The binder in this study covered a patch of β-strands and adjoining loops on an Ecp2 effector protein domain-containing protein from the wheat stem rust fungus, Puccinia graminis f. sp. tritici. The surface combined aliphatic side chains and threonines with acidic glutamates and the rings of tyrosine and histidine.

Target sequence: MSVYKFLMISVGLLSYSPLSAAKSCYHALVDVNQCTDAASKIPYSGDDKSMMFTSDKPENVQSGRCSVTVVRETLTDTSAVAPKADIDAAIQTILGCAQHSGMTEVSTKGSSILVTIHAA

The starting design, a helical minibinder of 65 residues: QQEIIKQMKRKARAFGMSEEFIEYFDSEDVRLKSENGELSFEELEEEAKKDKPEFAENLRAIKNA

A model of the two together, with the target as the first chain:
Amino acid sequence: MSVYKFLMISVGLLSYSPLSAAKSCYHALVDVNQCTDAASKIPYSGDDKSMMFTSDKPENVQSGRCSVTVVRETLTDTSAVAPKADIDAAIQTILGCAQHSGMTEVSTKGSSILVTIHAA
Amino acid sequence: QQEIIKQMKRKARAFGMSEEFIEYFDSEDVRLKSENGELSFEELEEEAKKDKPEFAENLRAIKNA
């Protein structure tokens, strides 16, 4: 039995981490610049260094023909909060779809936050 | 059919649609159609147009996403 076999198995498992966020790409085409502008309208709490998404209701924002929705999967779960950086990363993930529209989720200590870009 | 319902509910939630609309997918009528393999988006939309036009608009938005 070889130490290299155990090391290769361990390295292989670490290299194939399953932590990538799942996303669903939509077919409706949206404009990246409009979606980026819509995203700037998402309400956050806190100061410039610690902005958090904390809303207990769906937040839908729009610019031109692009609409962005940010919402807790379980509305009443007050631990479902996320830093702005995580919401921005989710938006960039969706903008990587061929039509720039879709949905992904952001992990929290509570329920997920769903981030959606769709045609208005 | 059950997986289709789960995905439609998740889309409805992701679009910020009302809890009443999301719970509509748990109604006995939708559940029975799903279990029998008889679920038709077109029939759901047409039925909603009669009594619940907001639900019909939501169904169309989900379909066209």

All structures and changes in binding described here were predicted by computation, and none was observed experimentally.

The starting binder engaged the target mainly through its first helix. Its Arg10 formed salt bridges with target Glu73 and Glu105, while its Arg13 lay against Glu73 and hydrogen-bonded to that residue's backbone. Binder Ala14 rested on target Leu114 and made a backbone hydrogen bond to target Thr116. Binder Phe15 packed against target Tyr26, Thr116 and His118, and binder Lys11 and the C-terminal Ala65 also met Tyr26. Each variant carried mutations in the binder and was compared with the current lead, initially this starting design.

## Variant 1: R10F/R13K/A65R

R10F/R13K/A65R produced a large predicted loss of affinity and was discarded. No reliable binding pose emerged, so the new contacts were unknown. Phenylalanine could not replace the salt bridges from Arg10 to target Glu73 and Glu105, a plausible cause, although the other mutations also altered interface residues.

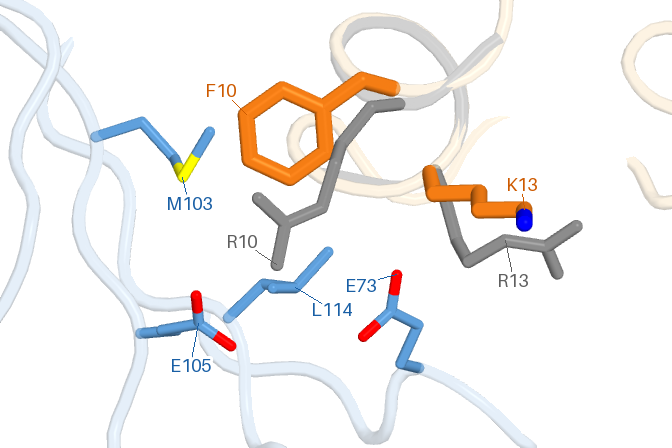
R10F and R13K, overlaid on the earlier pose near target Glu73 and Glu105, with old side chains in gray, new ones in orange and target residues in blue. Dashes in these pictures mark polar contacts in a single prediction; some don't hold up in repeat predictions, and the text doesn't count them.

## Variant 2: R10K/F15L

With R10K/F15L, predicted affinity decreased sharply, and the binder could not be placed with confidence. Lysine kept the charge of Arg10 but lacked its branched guanidinium group, while leucine kept the hydrophobicity of Phe15 but lacked its flat ring. Shape may therefore have mattered at either site.

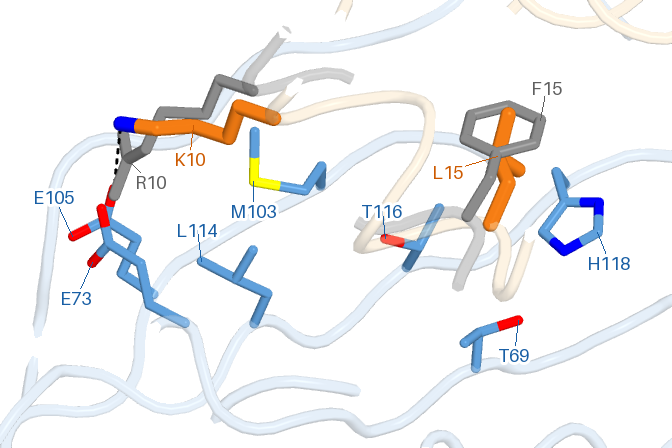
R10K and F15L with target Glu73, Glu105, Thr116 and His118.

## Variant 3: R10Y/K11R/F15Y

R10Y/K11R/F15Y greatly underperformed the current lead in silico, and its pose was uncertain. Tyrosine at position 10 removed the charge facing the target's glutamates, and at position 15 it added a hydroxyl that the site may not have accommodated. The effect of K11R could not be separated.

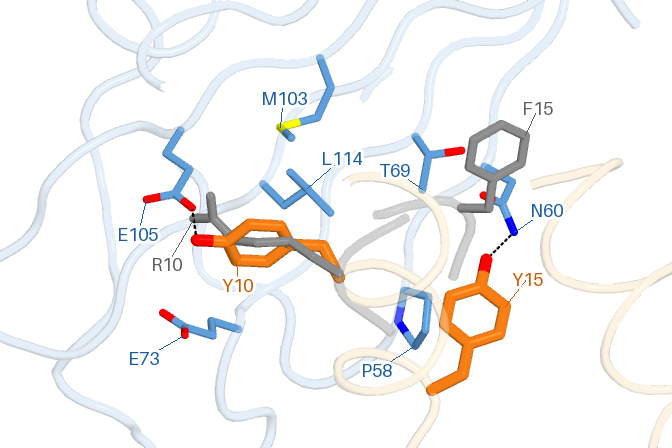
R10Y and F15Y among target Pro58, Thr69, Glu73 and Glu105.

## Variant 4: R13A/A65S

R13A/A65S was predicted to be strongly deleterious and gave no dependable complex. Alanine could not reproduce the reach of Arg13 toward target Glu73, and serine made a residue that had rested on target Tyr26 more polar. Keeping Arg10 and Phe15 was evidently insufficient.

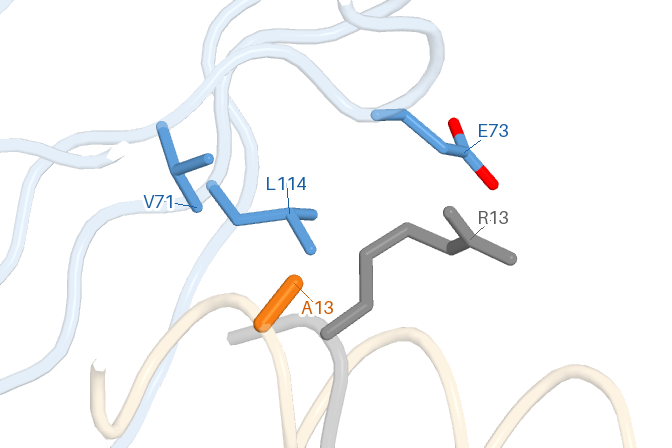
R13A beside target Val71, Glu73 and Leu114.

## Variant 5: F15L/A65G

A large predicted loss followed F15L/A65G, leaving the binding mode unresolved. Both original residues had packed against target Tyr26, so removing the aromatic ring and the methyl group together may have left too little nonpolar surface against it.

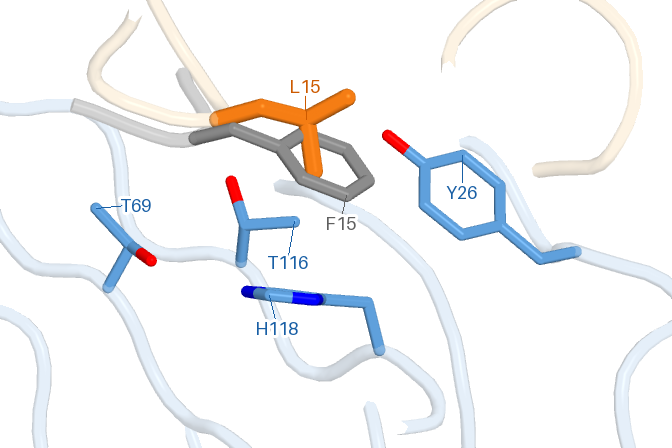
F15L with target Tyr26, Thr69, Thr116 and His118.

## Variant 6: R10K/G16D

R10K/G16D was expected to hurt binding severely and yielded no trustworthy pose. Lysine may again have been a poor substitute between the target's glutamates. However, binder Gly16 had grazed target Pro58 and Thr69, and aspartate could also have crowded them or strained the binder's loop.

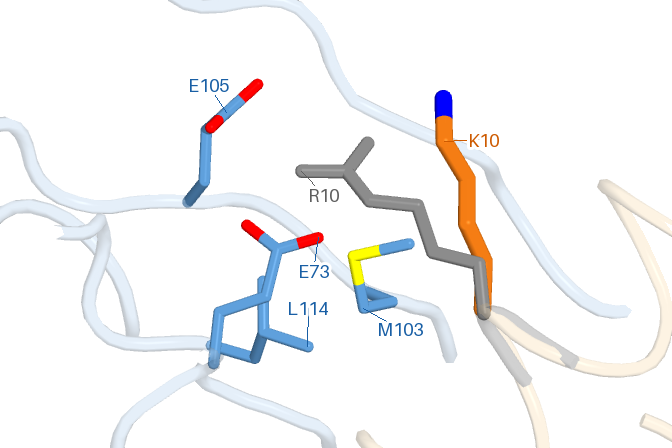
R10K overlaid on the earlier pose, near target Glu73, Met103, Glu105 and Leu114.

## Variant 7: A14V/N64R

Predicted affinity fell steeply with A14V/N64R, and no clear docking arrangement remained. Ala14 had sat against target Leu114 with its backbone bonded to target Thr116, suggesting little room for a branched valine. Binder Asn64 had only brushed target Ala28, though a long arginine there might also have interfered.

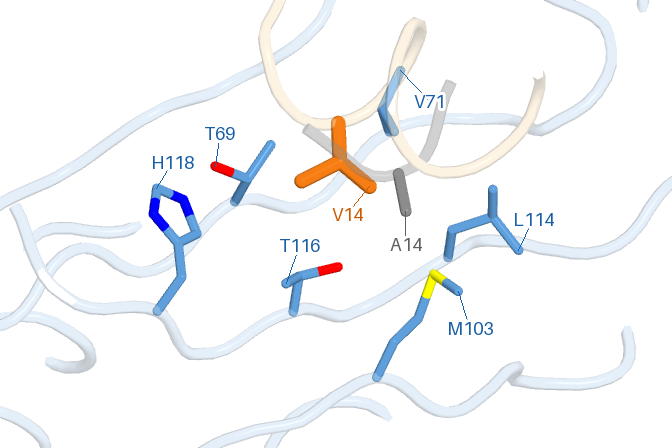
A14V among target Val71, Met103, Leu114 and Thr116.

## Variant 8: R13L/A14R/F15A

R13L/A14R/F15A underperformed in silico and also lacked a reliable pose. It removed the arginine beside target Glu73, added bulk facing target Leu114 and deleted the Phe15 ring. The contacts did not explain why the predicted loss was smaller than in the preceding variants.

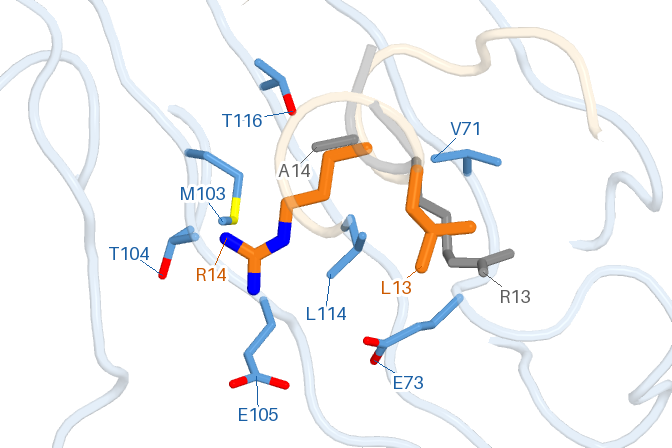
R13L and A14R overlaid on the earlier pose, with target Glu73, Glu105, Leu114 and Thr116.

## Variant 9: K11M/R13K/A65F

K11M/R13K/A65F brought a large predicted loss, with the binder's placement in doubt. Lysine may have failed to mimic Arg13 at target Glu73, or phenylalanine may have been too large to replace Ala65 against target Tyr26. The contribution of K11M was unclear, and the starting design remained the current lead.

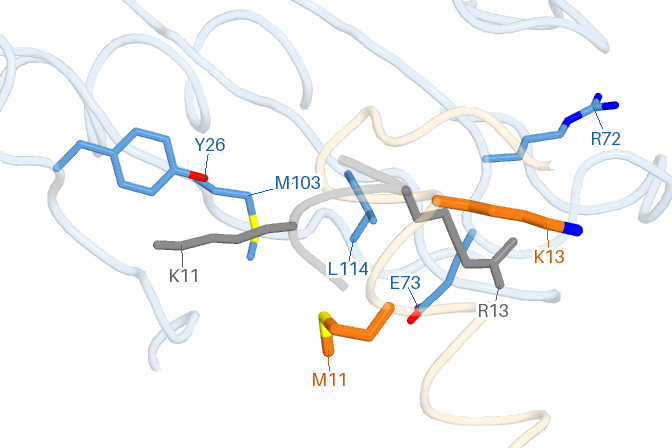
K11M and R13K overlaid on the earlier pose, near target Tyr26 and Glu73.

## Variant 10: K11L/D29N/N64A

K11L/D29N/N64A was predicted to be deleterious and was set aside. The binder adopted a different pose, in which Leu11 lay against target Leu114 and Thr116, whereas Lys11 had met Tyr26. Position 64 lost its light contact with target Ala28, and position 29 stayed off the interface. Leucine may have encouraged a less favorable alignment.

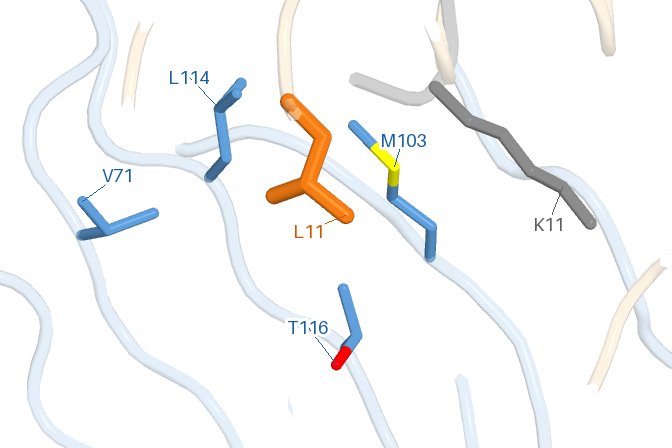
K11L, with the old binder overlaid on the new pose, near target Leu114 and Thr116.

## Variant 11: I4E/A14G

With I4E/A14G, predicted affinity increased, and this variant became the current lead. Gly14 gave up the packing against target Leu114 but kept the backbone hydrogen bond to target Thr116. Losing the methyl group may have let the helix settle more comfortably, consistent with the losses in variants bearing valine or arginine here. Position 4 made no persistent target contact before or after, but an indirect contribution from Glu4 could not be excluded.

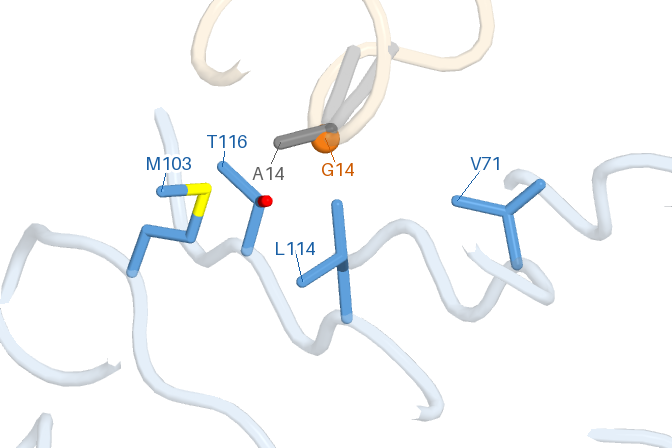
A14G facing target Val71, Met103, Leu114 and Thr116.

## Variant 12: E19D/A61M

E19D/A61M was predicted to be neutral and was not retained. Asp19 now grazed target Leu75 and Met61 grazed target His118, where neither original residue had made lasting contact. Such marginal additions apparently counted for little.

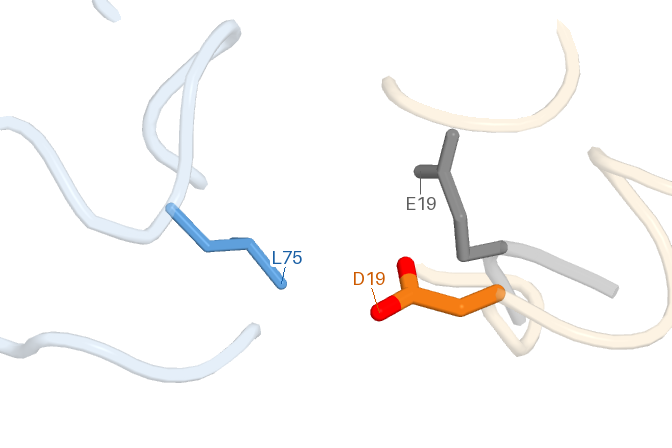
E19D near target Leu75.

## Variant 13: K11M/F41Y/A61M

K11M/F41Y/A61M outperformed the current lead in silico and replaced it. Met11 packed against target Tyr26 as lysine had, and its uncharged, polarizable side chain plausibly suited the aromatic ring better. Position 41 remained off the interface, while Met61 lightly touched target His118. No mutation could take sole credit, particularly as K11M had earlier accompanied a large predicted loss and A61M a neutral result.

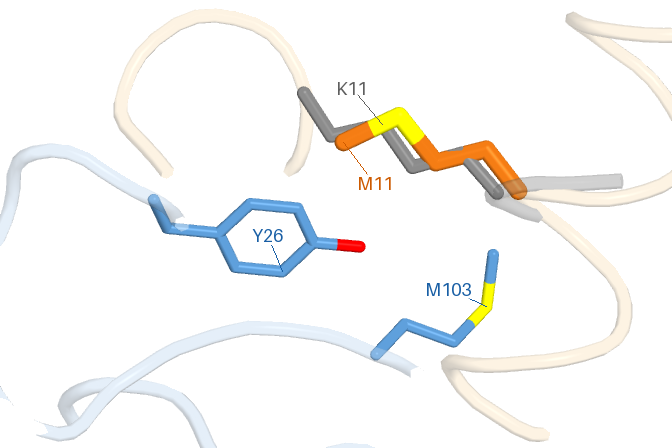
K11M with target Tyr26 and Met103.

## Variant 14: L32E/L59V

L32E/L59V was expected to hurt binding and was dropped. Neither position engaged the target steadily in either design, so the contacts offered no explanation. Replacing the leucines may have disturbed packing among the binder's own helices.

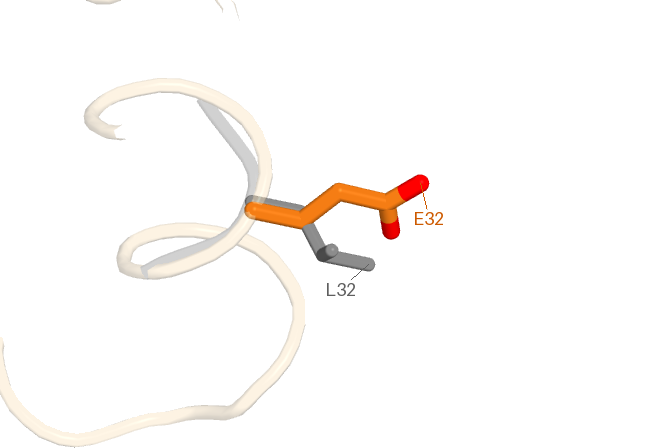
L32E, with the old binder overlaid on the new pose and no target residue near enough to draw.

## Variant 15: E19D/E35A/D51N

E19D/E35A/D51N gave a predicted loss, leaving the current lead in place. Position 19 skimmed target Leu75 before and after, and the other sites made no sustained contact. The pose shifted and binder Arg13 gained packing against Leu75, showing that an added contact need not mean a predicted gain.

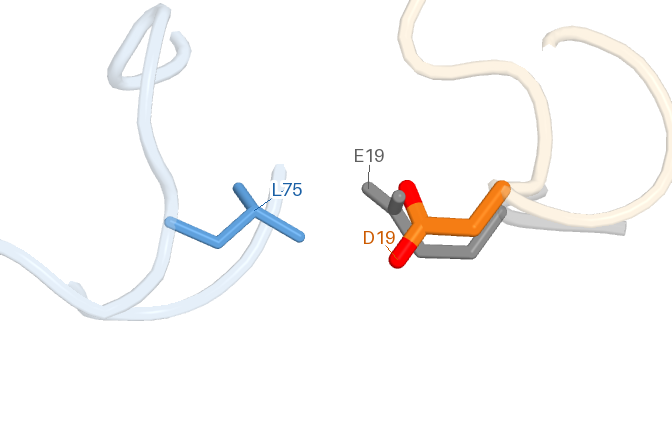
E19D beside target Leu75.

## Variant 16: Q2E/S34I/E35A

Predicted affinity decreased with Q2E/S34I/E35A, which was not kept. None of these positions held a stable target contact, yet binder Arg13 lost its packing against target Glu73. That indirect change may have contributed.

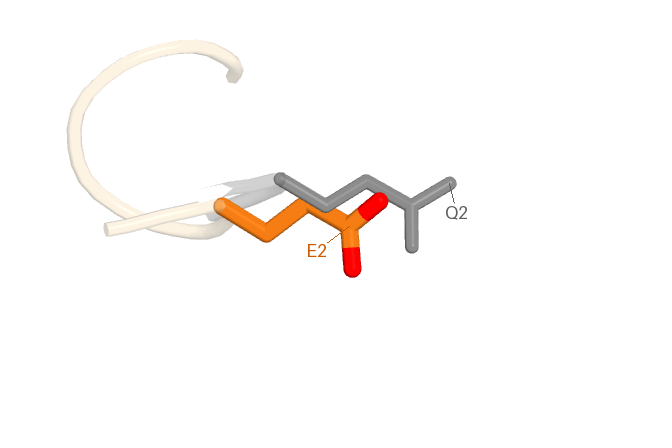
Q2E, with the old binder overlaid on the new pose and no target residue within drawing range.

## Variant 17: S34I/E47L

S34I/E47L was predicted to be strongly deleterious and was rejected. Both positions lacked steady target contacts before and after, but the pose moved. Exchanging polar residues for hydrophobic ones may have altered how the binder's helices packed, although the contacts did not establish a cause.

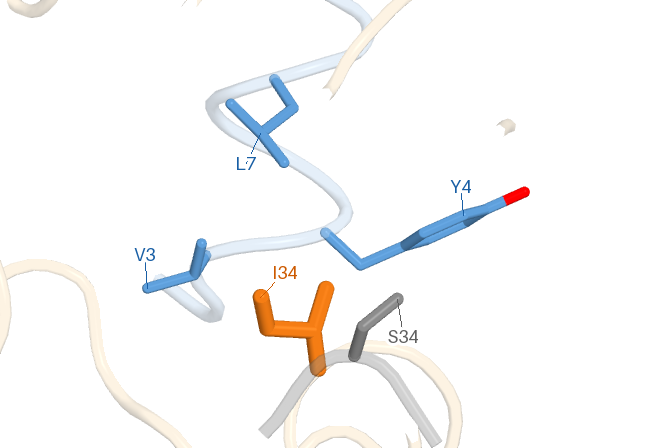
S34I, with the old binder overlaid on the new pose, near target Val3, Tyr4 and Leu7.

## The final design and the target's preferences

The best design was variant 13, which carried I4E/K11M/A14G/F41Y/A61M and far outperformed the starting design in silico, with a confidently modelled interface.

Final sequence: QQEEIKQMKRMARGFGMSEEFIEYFDSEDVRLKSENGELSYEELEEEAKKDKPEFAENLRMIKNA

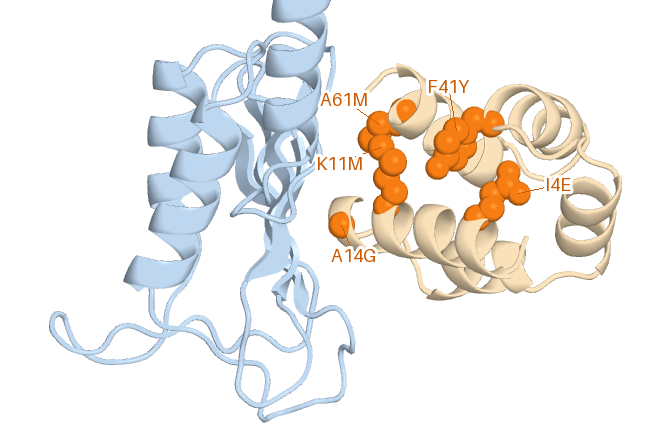
The final complex, with the target in pale blue, the binder in pale orange and side chains that differ from the start as orange spheres.

The predictions favored an interface carried by the binder's first helix. Arginine at position 10 bridged target Glu73 and Glu105 and lay against Leu114, while arginine at 13 packed against Glu73. Glycine at 14 offered its backbone to target Thr116, and phenylalanine at 15 covered target Tyr26, Thr116 and His118. Methionine at 11 and a small alanine at 65 also met Tyr26, with the latter making backbone hydrogen bonds to target His27 and Ala28.

Because mutations were always combined, these preferences remained inferences. The predictions disfavored variants that replaced either arginine, even with lysine, enlarged position 14, or substituted Phe15 or Ala65. They also argued for caution away from the interface, where changes to the supporting helices lowered predicted affinity without making steady contact with the target.